A glutamine on one of the target's helices offers its polar side chain to a nanobody, beside a patch of leucines and across from a helix bearing several acidic residues. The target is an MmcQ/YjbR family DNA-binding protein from Bacillota, or possibly one domain of it. Every structure and binding outcome here is a computer prediction, and none has been measured.

Target sequence: MNKKELAAHCLTQTGAREDYPFGPDPLVMKVASKMFALISDEGGFDNIALKCEPETAYLLRQQYAAVKPGYHLNKQHWNTVVMDGTVPDEEIRAMIDHSYALVARKLTRAEKQSLGL

Starting nanobody, numbered sequentially along the chain: EVQLVESGGGVVQPGGSLRLSCAASGFTISEYAMYWYRQAAGIERELIASINPRGGTNYVDSVKGRFTISRDNSENTMYLQMNSLRAEDTGLYYCTAFSILKAVKSKGGDYLYWGQGTLVTVSS

A model of the two together, with the target as the first chain:
């Protein structure tokens, strides 16, 4: 998947929106006030940082060399996935959906009601 | 009802071989990444080998070239062939099954399973 395809999949999530709090890179995907994905092309490959439970994050890193500790983020809860072609697209989509679900679960009742969650 | 059951542990001399099995019941391993861990007495458990659903493998340096992870989806079982065993290989060996795809499709915690372990003792 490339940056455009990653962003498109993130935007299929209810209440997901793009933001650029740091300029044009990274592209930040949010639900309410919370980030669930950061999309960049730093380092010559498109990459996406995604929230993950610490044990799941560790197992994914052991499964794929392209899955690395999150850059400039809490390394226990964030992975960076490099789009080098080694991670199947269906698993990348599942990682995005997992990150969104973790973040959306922690929204307030008011935020969830406002978004139809 | 869901179980991962390790077997094949035992006592073996240095330089010997063992083959461990991780048999799954209550689910099919075909969509799961599978992992072997080992834990020596008084030490944190360490991941030693992994195999993804497509058969790609990874090993830590201490076992690379001596251990081989494999899977047989038709038998619903993962294996660890351990050769050239050393005293340092002594410990409790257990398996894990993980699927990021199941984490999305399931409402329960059925994307991550752990076994109970099988003991390997390498002693002269």
């Amino acid at each position: 998947m490339n940056k455009k395809e990653l962003a498109a999949h993130c935007l299929t999530q209810t209440g997901a929106r793009e933001d650029y709090p740091f300029g044009p890179d990274p592209l930040v995907m949010k639900v309410a006030s919370k980030m669930f994905a950061l999309i960049s092309d730093e380092g010559g490959f498109d990459n996406i940082a995604l929230k993950c439970e610490p044990e799941t994050a560790y197992l994914l890193r052991q499964q794929y060399a392209a899955v690395k500790p999150g850059y400039h983020l809490n390394k226990q809860h964030w992975n960076t996935v490099v789009m080098d072609g080694t991670v199947p697209d269906e698993e990348i989509r599942a990682m995005i959906d997992h990150s969104y679900a973790l973040v959306a679960r922690k929204l307030t009742r008011a935020e969830k009601q406002s978004l139809g969650l | 009802e869901v179980q991962l059951v390790e077997s094949g542990g035992g006592v073996v001399q240095p330089g010997g071989s063992l083959r461990l099995s991780c048999a799954a019941s209550g689910f099919t391993i075909s969509e799961y990444a599978m992992y072997w861990y080992r834990q020596a007495a008084g030490i944190e458990r360490e991941l030693i080998a992994s195999i993804n659903p497509r058969g790609g493998t990874n090993y830590v340096d201490s076992v690379k070239g001596r251990f081989t992870i494999s899977r047989d989806n038709s038998e619903n079982t993962m294996y660890l062939q351990m050769n050239s065993l050393r005293a340092e290989d002594t410990g409790l060996y257990y398996c894990t099954a993980f699927s990021i795809l199941k984490a999305v499709k399931s409402k329960g915690g059925d994307y991550l399973y752990w076994g109970q372990g099988t003991l390997v003792t390498v002693s002269s």

At the start, the nanobody's CDR1 and CDR2 loops meet target L59, Q62 and Q63, while CDR3 spans both helices. Each mutant is made from the parent, the best design so far.

The first mutation is L101I in CDR3, where leucine rests against target E90 and E91. Scored against the target, it gives a predicted gain in affinity and becomes the parent. Isoleucine keeps both neighbors, while elsewhere binder Y35 and N52 gain hydrogen bonds to target Q63, and N52 meets target Y64. The different branching may help the whole nanobody settle.

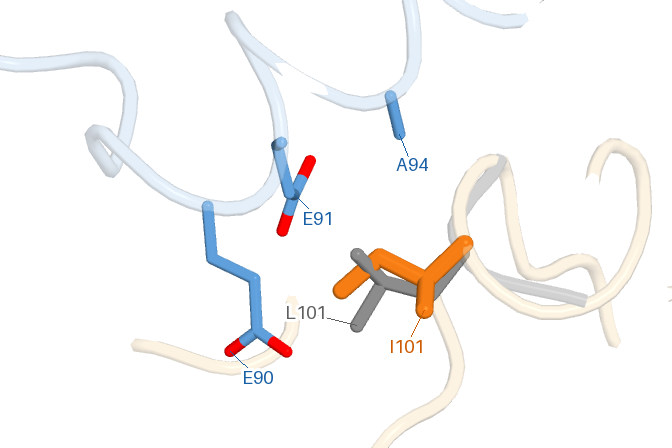
L101I beside target E90, E91 and A94, with the old side chain gray, the new one orange and target residues blue. These views use one predicted model apiece and draw its polar contacts as dashes; only those that persist from model to model count as bonds in the text.

F98V replaces a CDR3 ring that lies across target T56, L59 and L60. For binding, it is predicted to be severely detrimental. No reliable bound arrangement emerges, perhaps because valine is too short to cover this largely hydrophobic patch.

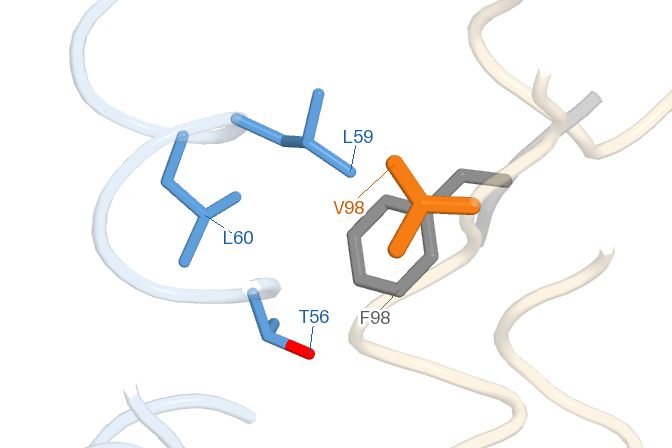
F98V with target T56, L59 and L60.

I101Q puts an amide where isoleucine meets target E90 and E91. With it, the binder is expected to bind less avidly. Glutamine only grazes those residues and target A94, and binder N52 loses its hydrogen bond to the target's Q63 backbone. A compact hydrocarbon probably fits the glutamates' carbon stems better.

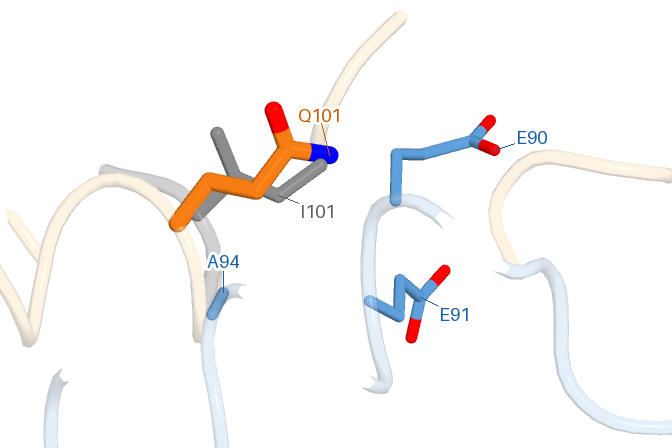
I101Q with target E90, E91 and A94.

F98T swaps the ring over target T56, L59 and L60 for threonine. The computed result is a large loss in affinity. As with valine, the binder cannot be placed with confidence, suggesting that a small side chain falls short here whether polar or not.

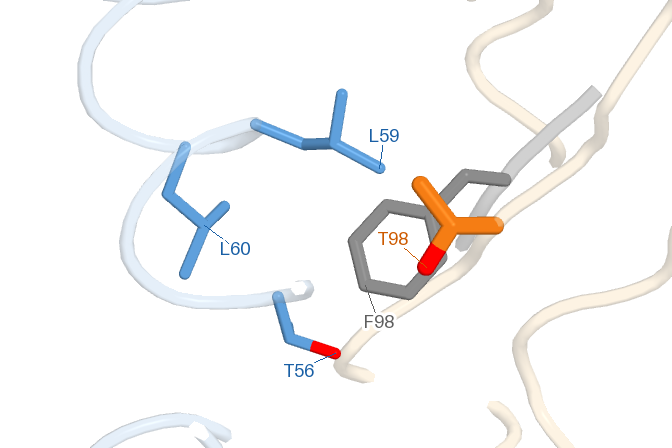
F98T beside target T56, L59 and L60.

A33G removes a CDR1 methyl group that touches target Q63. For predicted binding, it is highly beneficial, and this mutant becomes the parent. Glycine hardly contacts Q63, but the backbone of binder I51 now hydrogen-bonds to it. Losing the methyl may give the glutamine room to reach the CDR2 backbone.

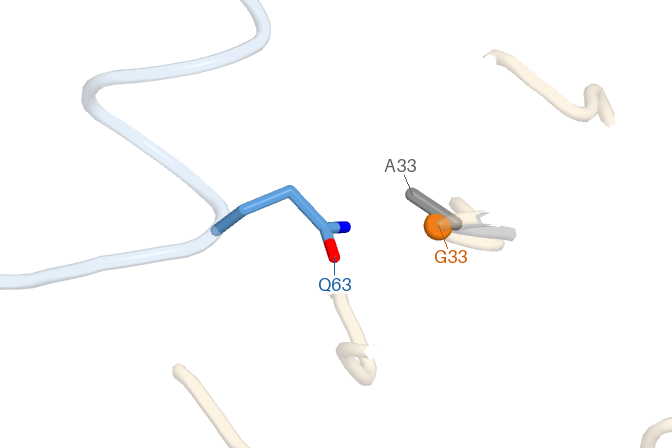
A33G next to target Q63.

A103L enlarges a CDR3 alanine that has no lasting contact with the target. The modelled binder holds on more avidly, so the mutation is carried forward. Leucine reaches target H98, and binder V104 picks up contact with target D97. Covering the histidine ring plausibly extends the interface.

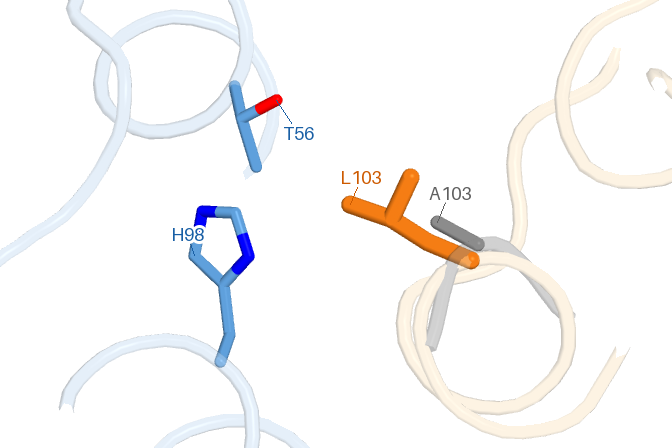
A103L with target T56 and H98.

L103T exchanges that leucine, lying against target H98, for threonine. This mutant shows a predicted loss in affinity. Threonine just brushes the histidine and, like alanine, seems to lack the reach.

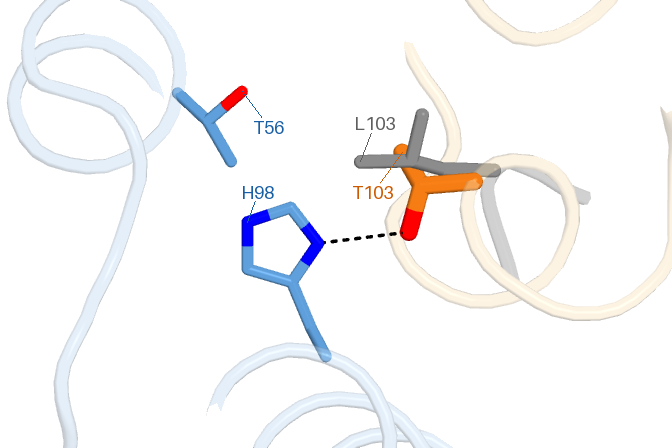
L103T with target T56 and H98.

R54V replaces a CDR2 arginine that leans on target P88. For binding, it is computed to be neutral, and the parent stays. Valine skims target T86 and P88, while binder K105 gains a salt bridge to target E90. Either the arginine contributes little or the new bridge makes up for it.

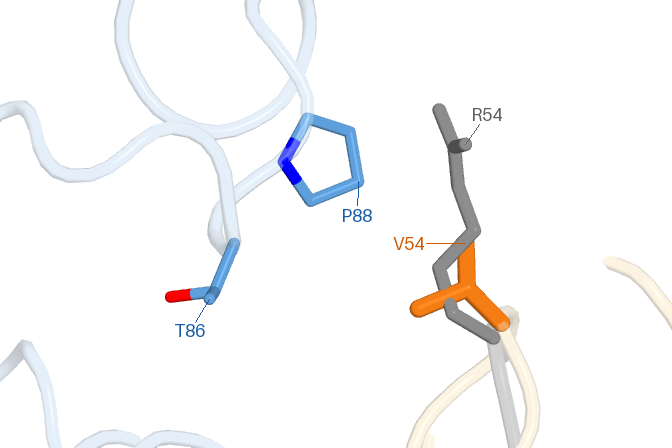
R54V near target T86 and P88.

V104P puts proline in CDR3 where valine contacts target A94, D97 and H98. With it, the binder is expected to bind far less avidly. Proline keeps no stable contact with the target. Its ring restricts the backbone and removes an amide hydrogen, which may bend the loop away.

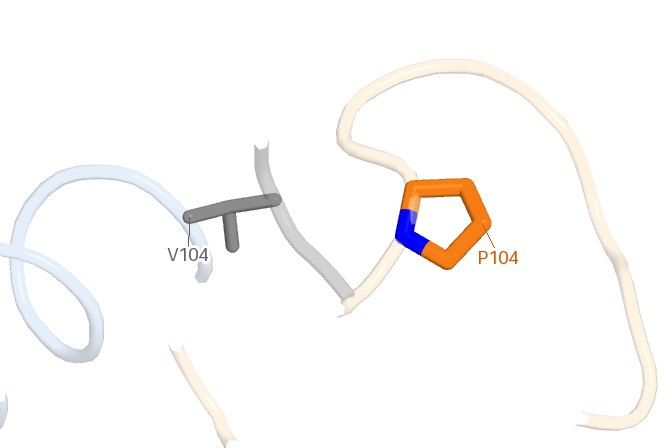
V104P, with the old binder laid onto the new pose and no target residue close enough to draw.

I101V trims a carbon from the isoleucine against target E90 and E91. Predicted affinity is essentially unchanged, so the parent keeps isoleucine. Valine holds both contacts, and the salt bridge from binder K105 to target E90 appears again. Valine and isoleucine both branch close to the backbone, unlike leucine and glutamine, and that shape may be what counts.

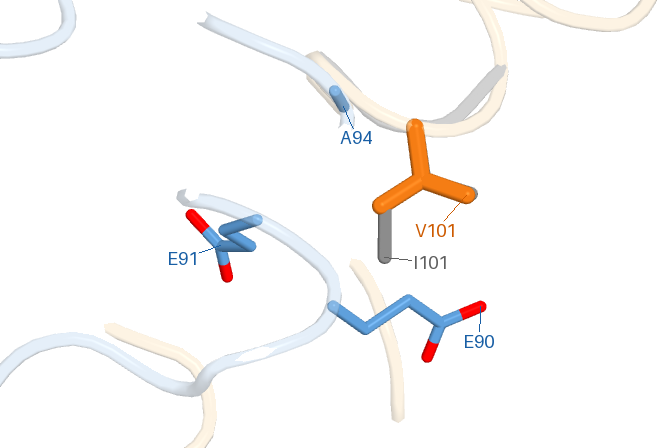
I101V with target E90, E91 and A94.

P53G removes a CDR2 proline in glancing contact with target Q63, Y64 and E91. The modelled effect on binding is neutral, and the mutation is not kept. Glycine faintly touches Q63, and binder S50 settles against target Q62. The proline ring apparently adds little.

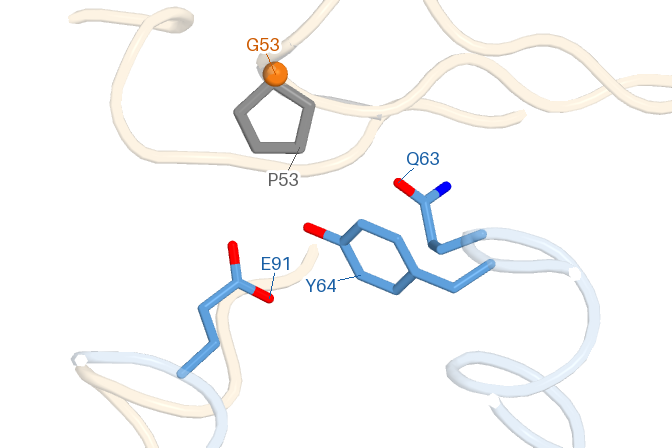
P53G near target Q63, Y64 and E91.

N52R replaces a CDR2 asparagine that nestles against target Q63 and Y64, hydrogen-bonding to Q63 through both backbone and side chain. The mutant is predicted to bind much less avidly. Arginine keeps both neighbors and the bond to the Q63 backbone, but the bond from its own backbone is gone. Binder N58 also shifts its bond from the side chain of target Q62 to the backbone. The longer residue probably disturbs a close fit.

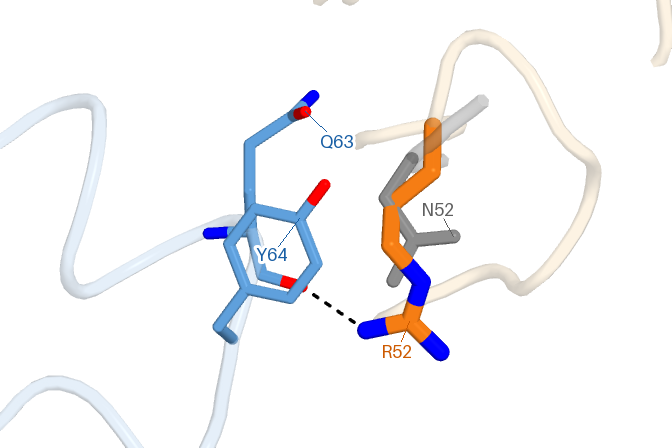
N52R with target Q63 and Y64.

V104T introduces a hydroxyl where valine meets target A94, D97 and H98. Computed affinity stays about the same, and valine remains in the parent. Threonine contacts A94 and H98 but not D97, while binder S50 gains contact with target Q62. Threonine is shaped like valine, so shape and a normal backbone seem to matter more here than polarity.

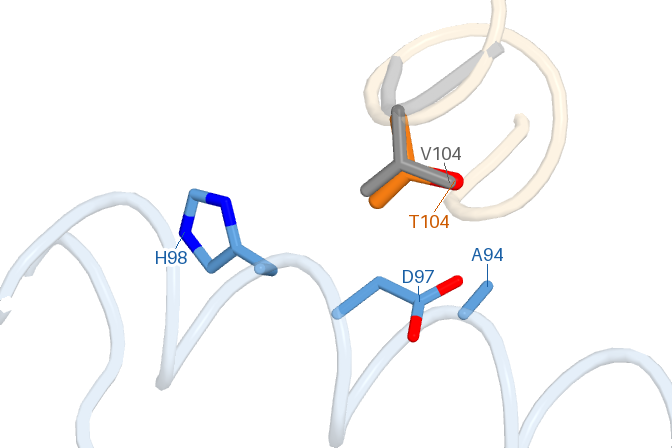
V104T with target A94, D97 and H98.

G33A restores the methyl where glycine scarcely reaches target Q63. For predicted binding, it is detrimental. Alanine sits against Q63 again, and the backbone of binder N52 loses its bond to that residue. A new hydrogen bond from binder R54 to the target's T86 backbone apparently cannot compensate, which supports the idea that Q63 needs space.

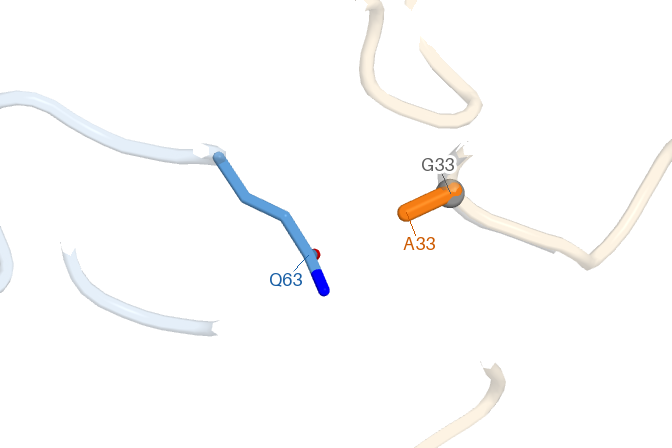
G33A next to target Q63.

Y35W enlarges a CDR1 tyrosine that lies against target L59 and Q63, hydrogen-bonding to the former's backbone and the latter's side chain. With it, the binder is expected to bind far less avidly. Tryptophan keeps both neighbors and the L59 bond, but bonds to target Q62 instead of Q63. Binder S50 and N52 lose their hydrogen bonds to Q62 and Q63 respectively, so the larger ring likely unsettles CDR2.

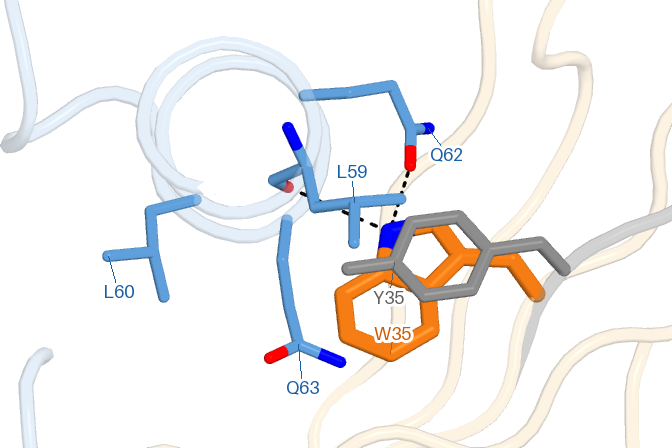
Y35W with target L59, L60, Q62 and Q63.

The best design overall is A33G+L101I+A103L. It is predicted to bind far better than the start, and its interface is modelled with confidence.

Final sequence: EVQLVESGGGVVQPGGSLRLSCAASGFTISEYGMYWYRQAAGIERELIASINPRGGTNYVDSVKGRFTISRDNSENTMYLQMNSLRAEDTGLYYCTAFSIIKLVKSKGGDYLYWGQGTLVTVSS

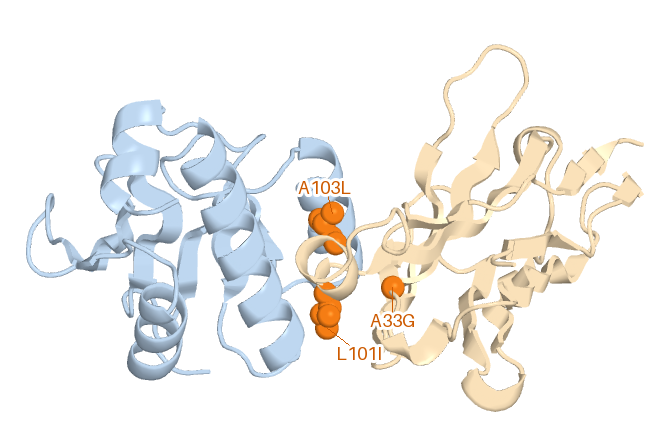
The final complex, with the target pale blue, the binder pale orange and side chains that differ from the start as orange spheres.

Around target Q62 and Q63, the predictions favor an uncrowded hydrogen-bond network. Binder Y35, S50, N52 and N58 supply it, and glycine at 33 appears to leave it room. Extra bulk is the thing to avoid, whether alanine at 33, tryptophan at 35 or arginine at 52. Binder positions 53 and 54 look more forgiving.

In CDR3, the predictions favor well-shaped hydrophobic cover. That means phenylalanine at 98 over target T56, L59 and L60, isoleucine or valine at 101 against target E90 and E91, and leucine at 103 to reach target H98. Valine or threonine suits 104, and binder I100 bridges both helices, though no mutant tests it. The choices to avoid are short side chains at 98 and 103, glutamine at 101 and proline at 104.